# Minibinder mutations against a bacterial MIP18 family-like domain-containing protein

## The sequences and the site

Target, a bacterial MIP18 family-like domain-containing protein: MKEDKANKETAAGEGTLTEETAMEMLRFVFDPELQANIVDLGLVYGVDVKPGGDVLVRMTLTSPACPYGPTLLYQVRQALKAIKGVKEVDVQLVWDPPWGPDKMTEEIRLELGFDI

Starting binder, 87 residues: SVRRRLRRLIPSFQRMRRRAFARYLGFSEEEINAAVAFVMNNSPDAVERRLREILKGYGEYQRNFLPLFMNTVRIYARRIRRLRRLQ

The site centres on a nonpolar patch formed by target Met25, Phe28, Phe30, Ala79 and Ala82. Acidic target residues lie around it, including Glu24, Glu107 and Glu111. The binder covers this surface with helices 1 and 4, placing mostly nonpolar side chains on the patch and several arginines at its margins.

All structures here, and all verdicts on binding, come from computation rather than measurement. Each step makes one binder mutation in the working design, meaning the best variant so far, and is compared with it.

## Step 1: A20R

A20R, in helix 1, ranks worse than the start. Binder Ala20 rests against target Phe28, whereas the arginine variant cannot be placed reliably. A charged group is probably a poor partner for this aromatic surface, so alanine stays.

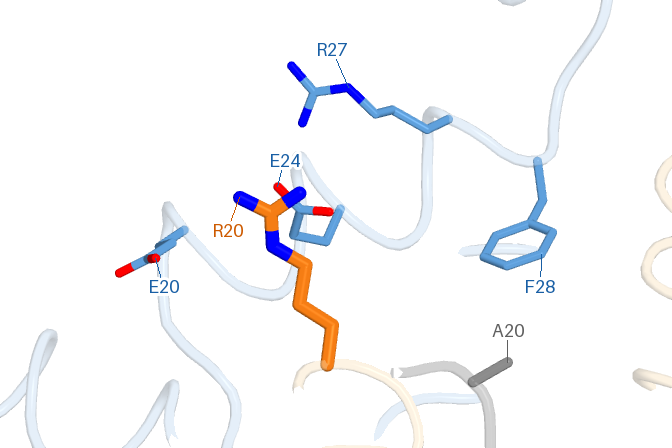
A20R laid onto the earlier pose, with the old side chain gray, the new one orange, and target Glu20, Glu24, Arg27 and Phe28 blue. These views use one predicted model apiece and draw its polar contacts as dashes; the text goes by what most predictions agree on, which may be fewer bonds.

## Step 2: A20L

With A20L, predicted affinity is about the same. Leucine meets target Phe28 just as alanine does, which suggests that arginine's difficulty lies more in charge than in added bulk. With nothing gained, the working design keeps Ala20.

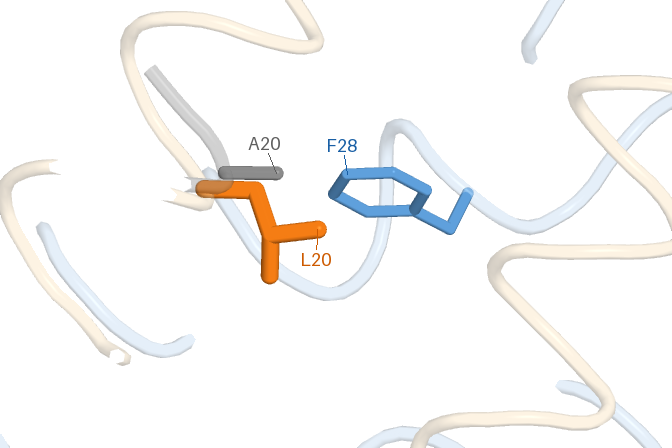
A20L beside target Phe28, with the old binder laid onto the new pose.

## Step 3: S43P

The modelled interface deteriorates with S43P, and the mutation is dropped. Binder Ser43 lies in a loop with no consistent target contact, and the variant's pose is uncertain. Contacts do not explain the result, though proline may restrict the loop's backbone unfavorably.

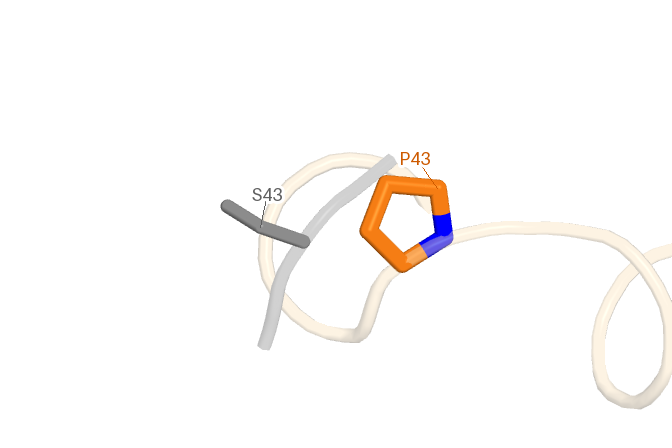
S43P, with no target residue near enough to draw.

## Step 4: R5H

Predicted affinity is lower with R5H. Binder Arg5, early in helix 1, lies against target Leu110, Glu111 and Gly113, while histidine yields no dependable pose. Shorter and mostly neutral, it may be less suited to this acidic margin. Arg5 remains.

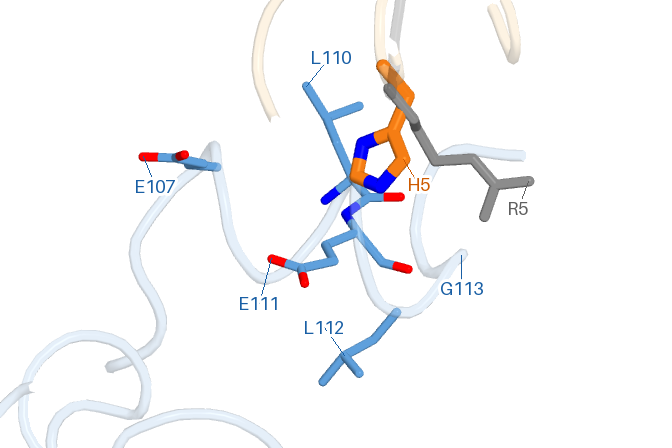
R5H with target Glu107, Leu110, Glu111, Leu112 and Gly113.

## Step 5: R19Y

R19Y ranks better and enters the working design. In helix 1, binder Arg19 forms a salt bridge with target Glu24, and tyrosine instead packs against that residue. Elsewhere, binder Gln62 gains a hydrogen bond to the backbone of target Ala82, while binder Ile75 loses contact with target Gln35. Exposed salt bridges compete with water, so the ring's broad surface may be worth more here than the charge pair.

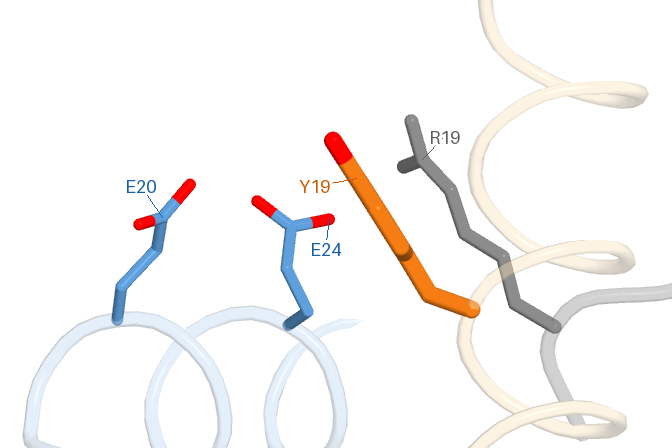
R19Y beside target Glu20 and Glu24.

## Step 6: Y24V

The modelled interface improves greatly with Y24V, which is carried forward. Binder Tyr24, in helix 1, leans on target Met25, whereas valine meets target Ala82. Neighbouring binder Arg23 leaves target Thr21, gaining contact with target Ile83 and a backbone-to-backbone hydrogen bond with target Lys84. The compact nonpolar side chain plausibly lets this end of the helix settle more closely.

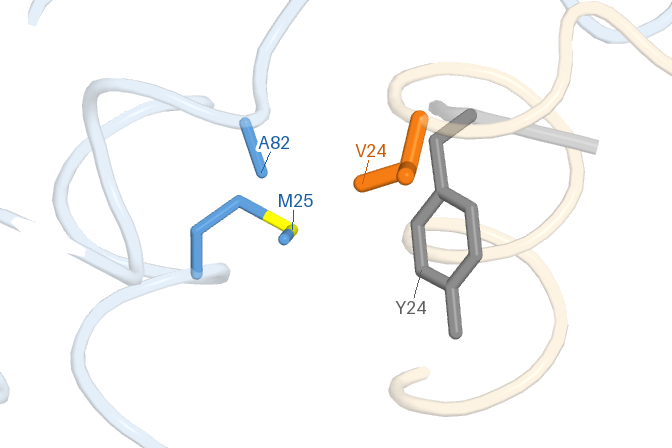
Y24V with target Met25 and Ala82.

## Step 7: R79K

R79K, in helix 4, leaves the ranking essentially unchanged. Although the pose shifts, lysine reproduces arginine's hydrogen bond to the backbone of target Gln35, along with its packing and salt bridge with target Glu111. Either long, positive side chain appears to serve. The working design retains Arg79.

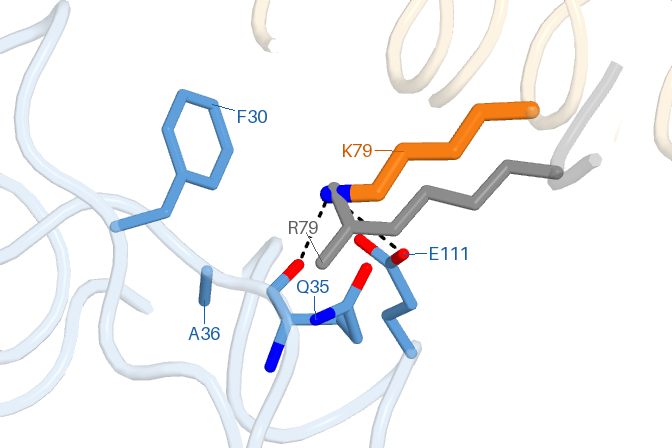
R79K among target Phe30, Gln35, Ala36 and Glu111.

## Step 8: F27H

F27H gives much lower predicted affinity and is set aside. Binder Phe27, in a loop, makes a backbone hydrogen bond to target Thr10, but histidine holds no lasting target contact. Because that bond uses the backbone, the effect is probably indirect: the nonpolar ring may hold the loop in position.

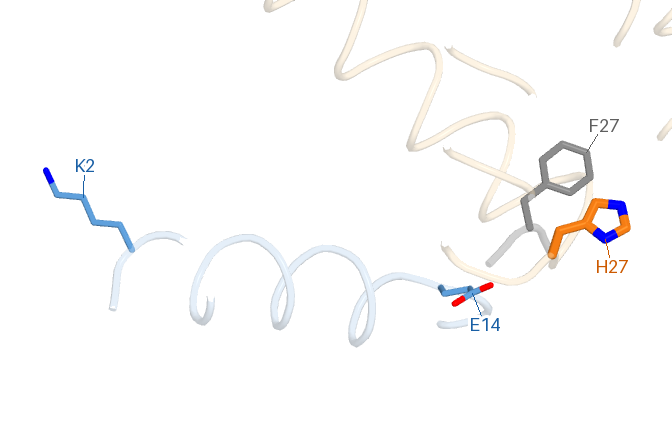
F27H with target Lys2 and Glu14.

## Step 9: F65W

The F65W variant ranks far worse. Binder Phe65, in helix 4, nestles among target Met25, Phe28, Ala79 and Ala82, and with tryptophan no trustworthy arrangement emerges. The larger double ring likely overfills a space that phenylalanine fits well. Phe65 is kept.

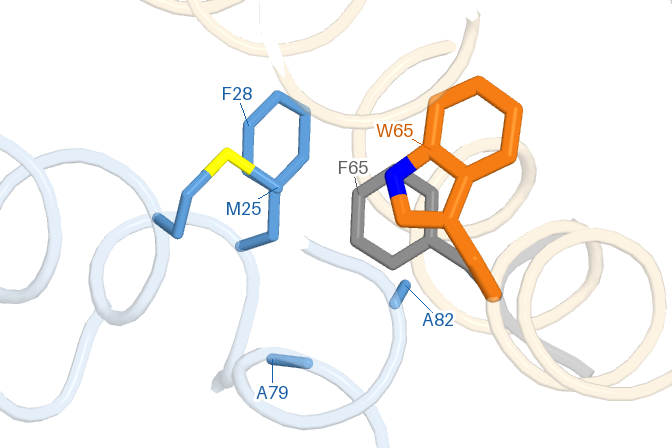
F65W laid onto the earlier pose, with target Met25, Phe28, Ala79 and Ala82.

## Step 10: T72F

With T72F, the modelled interface deteriorates sharply, so Thr72 stays in helix 4. Both side chains touch target Phe28 and Phe30, but the binder moves. Its Pro11, Ser12 and Arg15 gain contacts with target Glu107, Glu111 and Asp40, respectively. Meanwhile, binder Met16 loses target Arg27 and Phe28, and binder Arg23 loses target Ile83. Threonine seems to support a seating that the new peripheral contacts cannot replace.

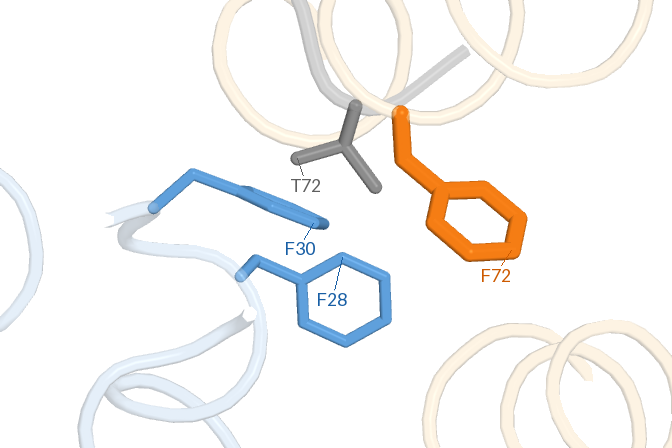
T72F against target Phe28 and Phe30.

## Step 11: N71F

Predicted affinity is far lower for N71F, which is discarded. Binder Asn71, in helix 4, only grazes target Phe30, and the variant has no well-defined pose. So slight a contact does not explain the loss, although a bulky ring might disturb nearby packing.

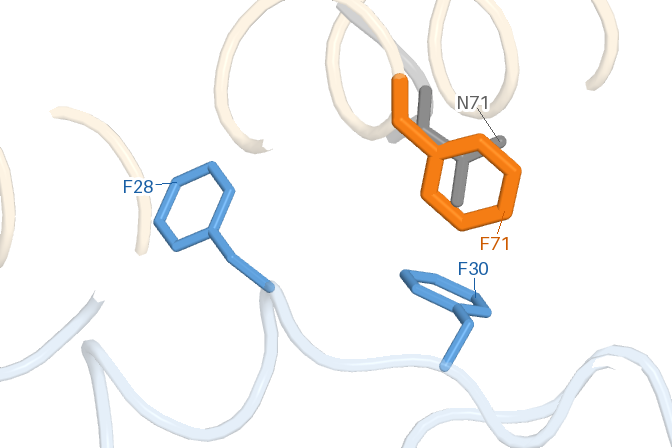
N71F laid onto the earlier pose, near target Phe28 and Phe30.

## Step 12: L68H

L68H ranks much worse than the working design. Binder Leu68, in helix 4, sits against target Gln75 and Ala79, while the histidine variant's placement is unresolved. A rigid, polar ring probably substitutes poorly for leucine's hydrocarbon surface. Leucine stays.

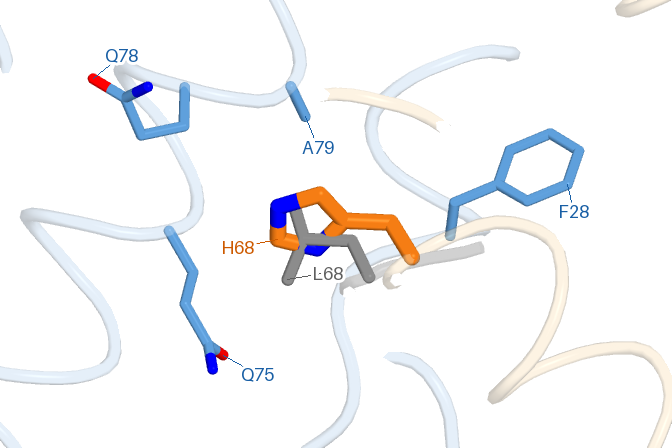
L68H with target Phe28, Gln75, Gln78 and Ala79.

## Step 13: R4V

Predicted affinity holds about level with R4V, which is not adopted. By now binder Arg4, in helix 1, merely brushes target Leu110, and valine makes no persistent contact. Binder Tyr19 and Ala20 gain packing with target Thr21 and Met25, respectively, and binder Arg23 adds a hydrogen bond to the backbone of target Lys84. Extra contacts need not produce a better ranking.

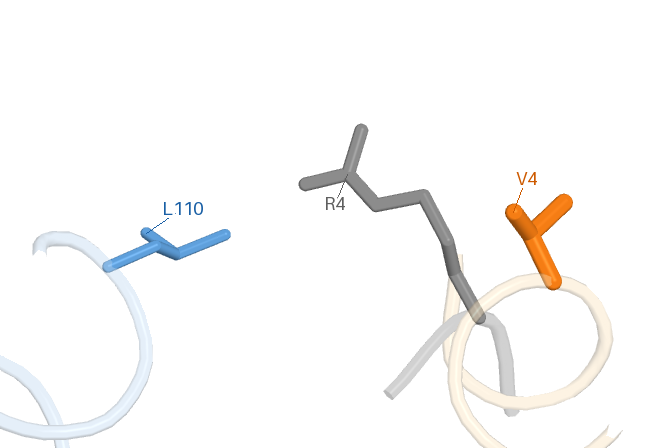
R4V near target Leu110.

## Step 14: R8P

R8P makes the modelled interface deteriorate severely and is rejected. Both residues only skim target Glu107, but the pose changes, separating binder Arg23 from target Ile83 and removing binder Arg79's packing on target Glu111. Proline lacks the backbone hydrogen used in helical hydrogen bonds, so it may distort helix 1.

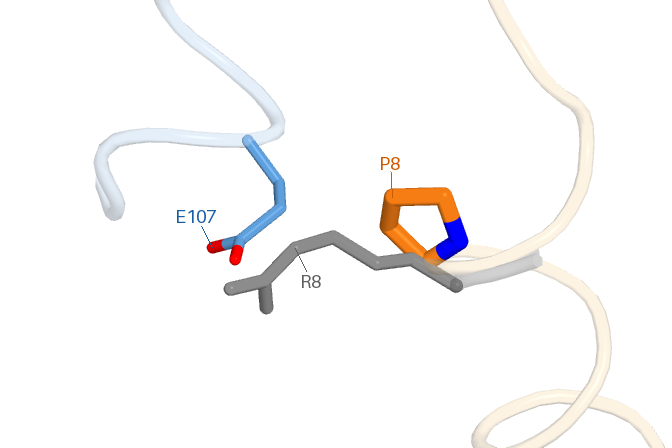
R8P near target Glu107.

## Step 15: F27S

The ranking is far worse with F27S. The binder loop loses its backbone hydrogen bond to target Thr10, and serine scarcely reaches target Glu14. Both a polar ring and a small polar side chain fare badly here, suggesting that the loop depends on nonpolar bulk. Phe27 remains.

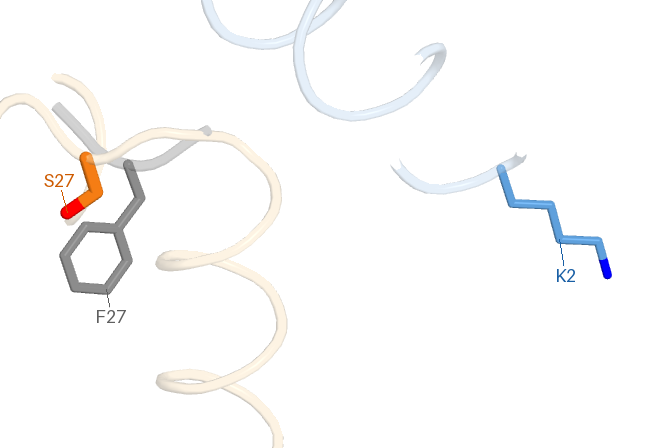
F27S with target Lys2.

## Step 16: R15F

R15F has much lower predicted affinity and is left behind. Binder Arg15, in helix 1, makes only glancing contact with target Glu24, and phenylalanine finds no stable partner. The binder repositions: its Val24 gains target Met25, but its Arg23 loses both target Ile83 and the backbone bond with target Lys84. Positive charge near this acidic margin may help orient the helix.

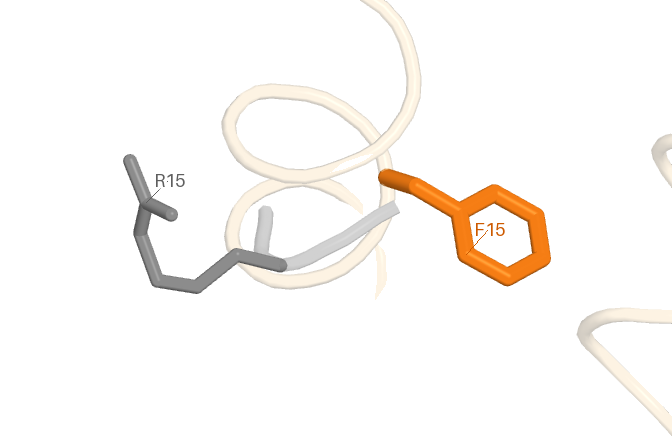
R15F, with the old binder laid onto the new pose and no target residue close enough to draw.

## Step 17: T72V

T72V ranks worse, and threonine is retained. Valine touches target Phe28 and Phe30 as threonine does, so the contacts offer no explanation. The two are similar in size, and both valine and phenylalanine lack threonine's hydroxyl, which hints that this group matters.

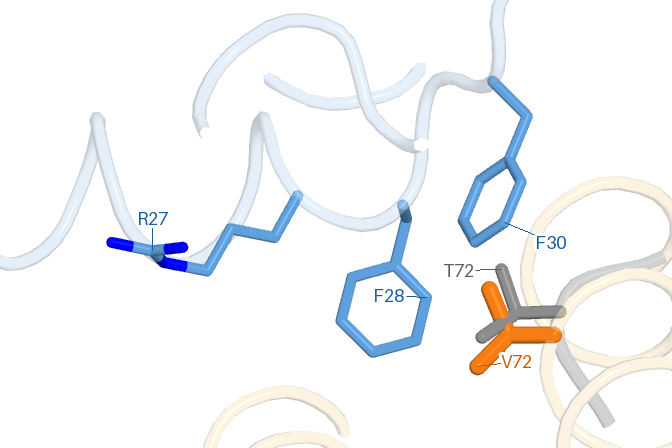
T72V with target Arg27, Phe28 and Phe30.

## Step 18: R23A

Predicted affinity is higher with R23A, and it joins the working design. Binder Arg23, in helix 1, lies along target Gly15, Thr16 and Leu17, hydrogen bonding to the backbone of the first two. Alanine gives these up but preserves the packing on target Ile83 and the backbone bond with target Lys84.

Binder Tyr19 gains packing and a hydrogen bond with target Glu20, and binder Arg15 settles against target Glu24, while binder Tyr76 loses target Phe30. Removing the long side chain may let helix 1 approach the acidic margin more favorably.

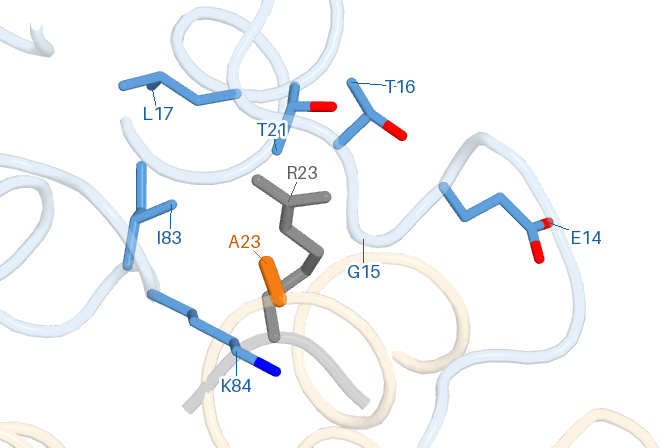
R23A with target Glu14, Gly15, Thr16, Leu17, Thr21, Ile83 and Lys84.

## The final design: R19Y, Y24V and R23A

The best design overall carries these three helix 1 mutations. It ranks far better than the start, and its interface is predicted with confidence.

Final sequence: SVRRRLRRLIPSFQRMRRYAFAAVLGFSEEEINAAVAFVMNNSPDAVERRLREILKGYGEYQRNFLPLFMNTVRIYARRIRRLRRLQ

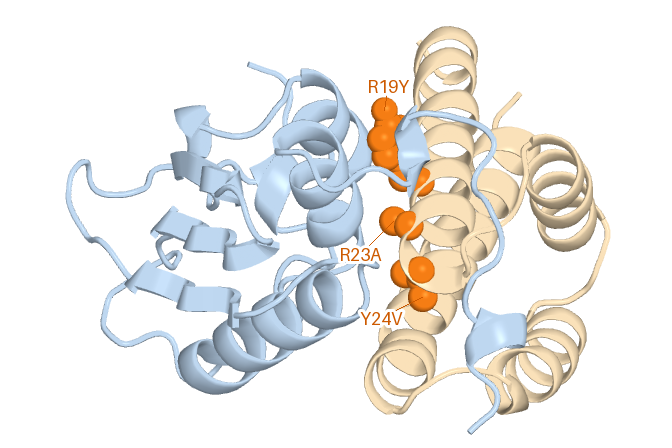
The final complex, with the target pale blue, the binder pale orange, and the R19Y, R23A and Y24V side chains as orange spheres.

## What this target wants from a binder

The predictions favor a closely fitted, mostly nonpolar centre. Binder Met16, Ala20, Phe65, Phe69 and Thr72 gather around target Phe28, with binder Leu68 alongside on target Ala79. Among the residues tried, the binder does best with phenylalanine at 65, leucine at 68 and threonine at 72, while position 20 accepts alanine or leucine.

Toward the end of helix 1, the models prefer tyrosine at 19 and small nonpolar side chains at 23 and 24, next to target Ala82, Ile83 and Lys84. In the following binder loop, they prefer phenylalanine at 27. At the acidic margins, they favor keeping binder Arg15 near target Glu24 and either arginine or lysine at 79 near target Glu111. Arginine also outranks histidine at binder position 5, although it makes no contact in the final interface.

The predictions argue against arginine at binder position 20, polar replacements at 27 or 68, added aromatic bulk at 15, 65, 71 or 72, and proline at 8 or 43.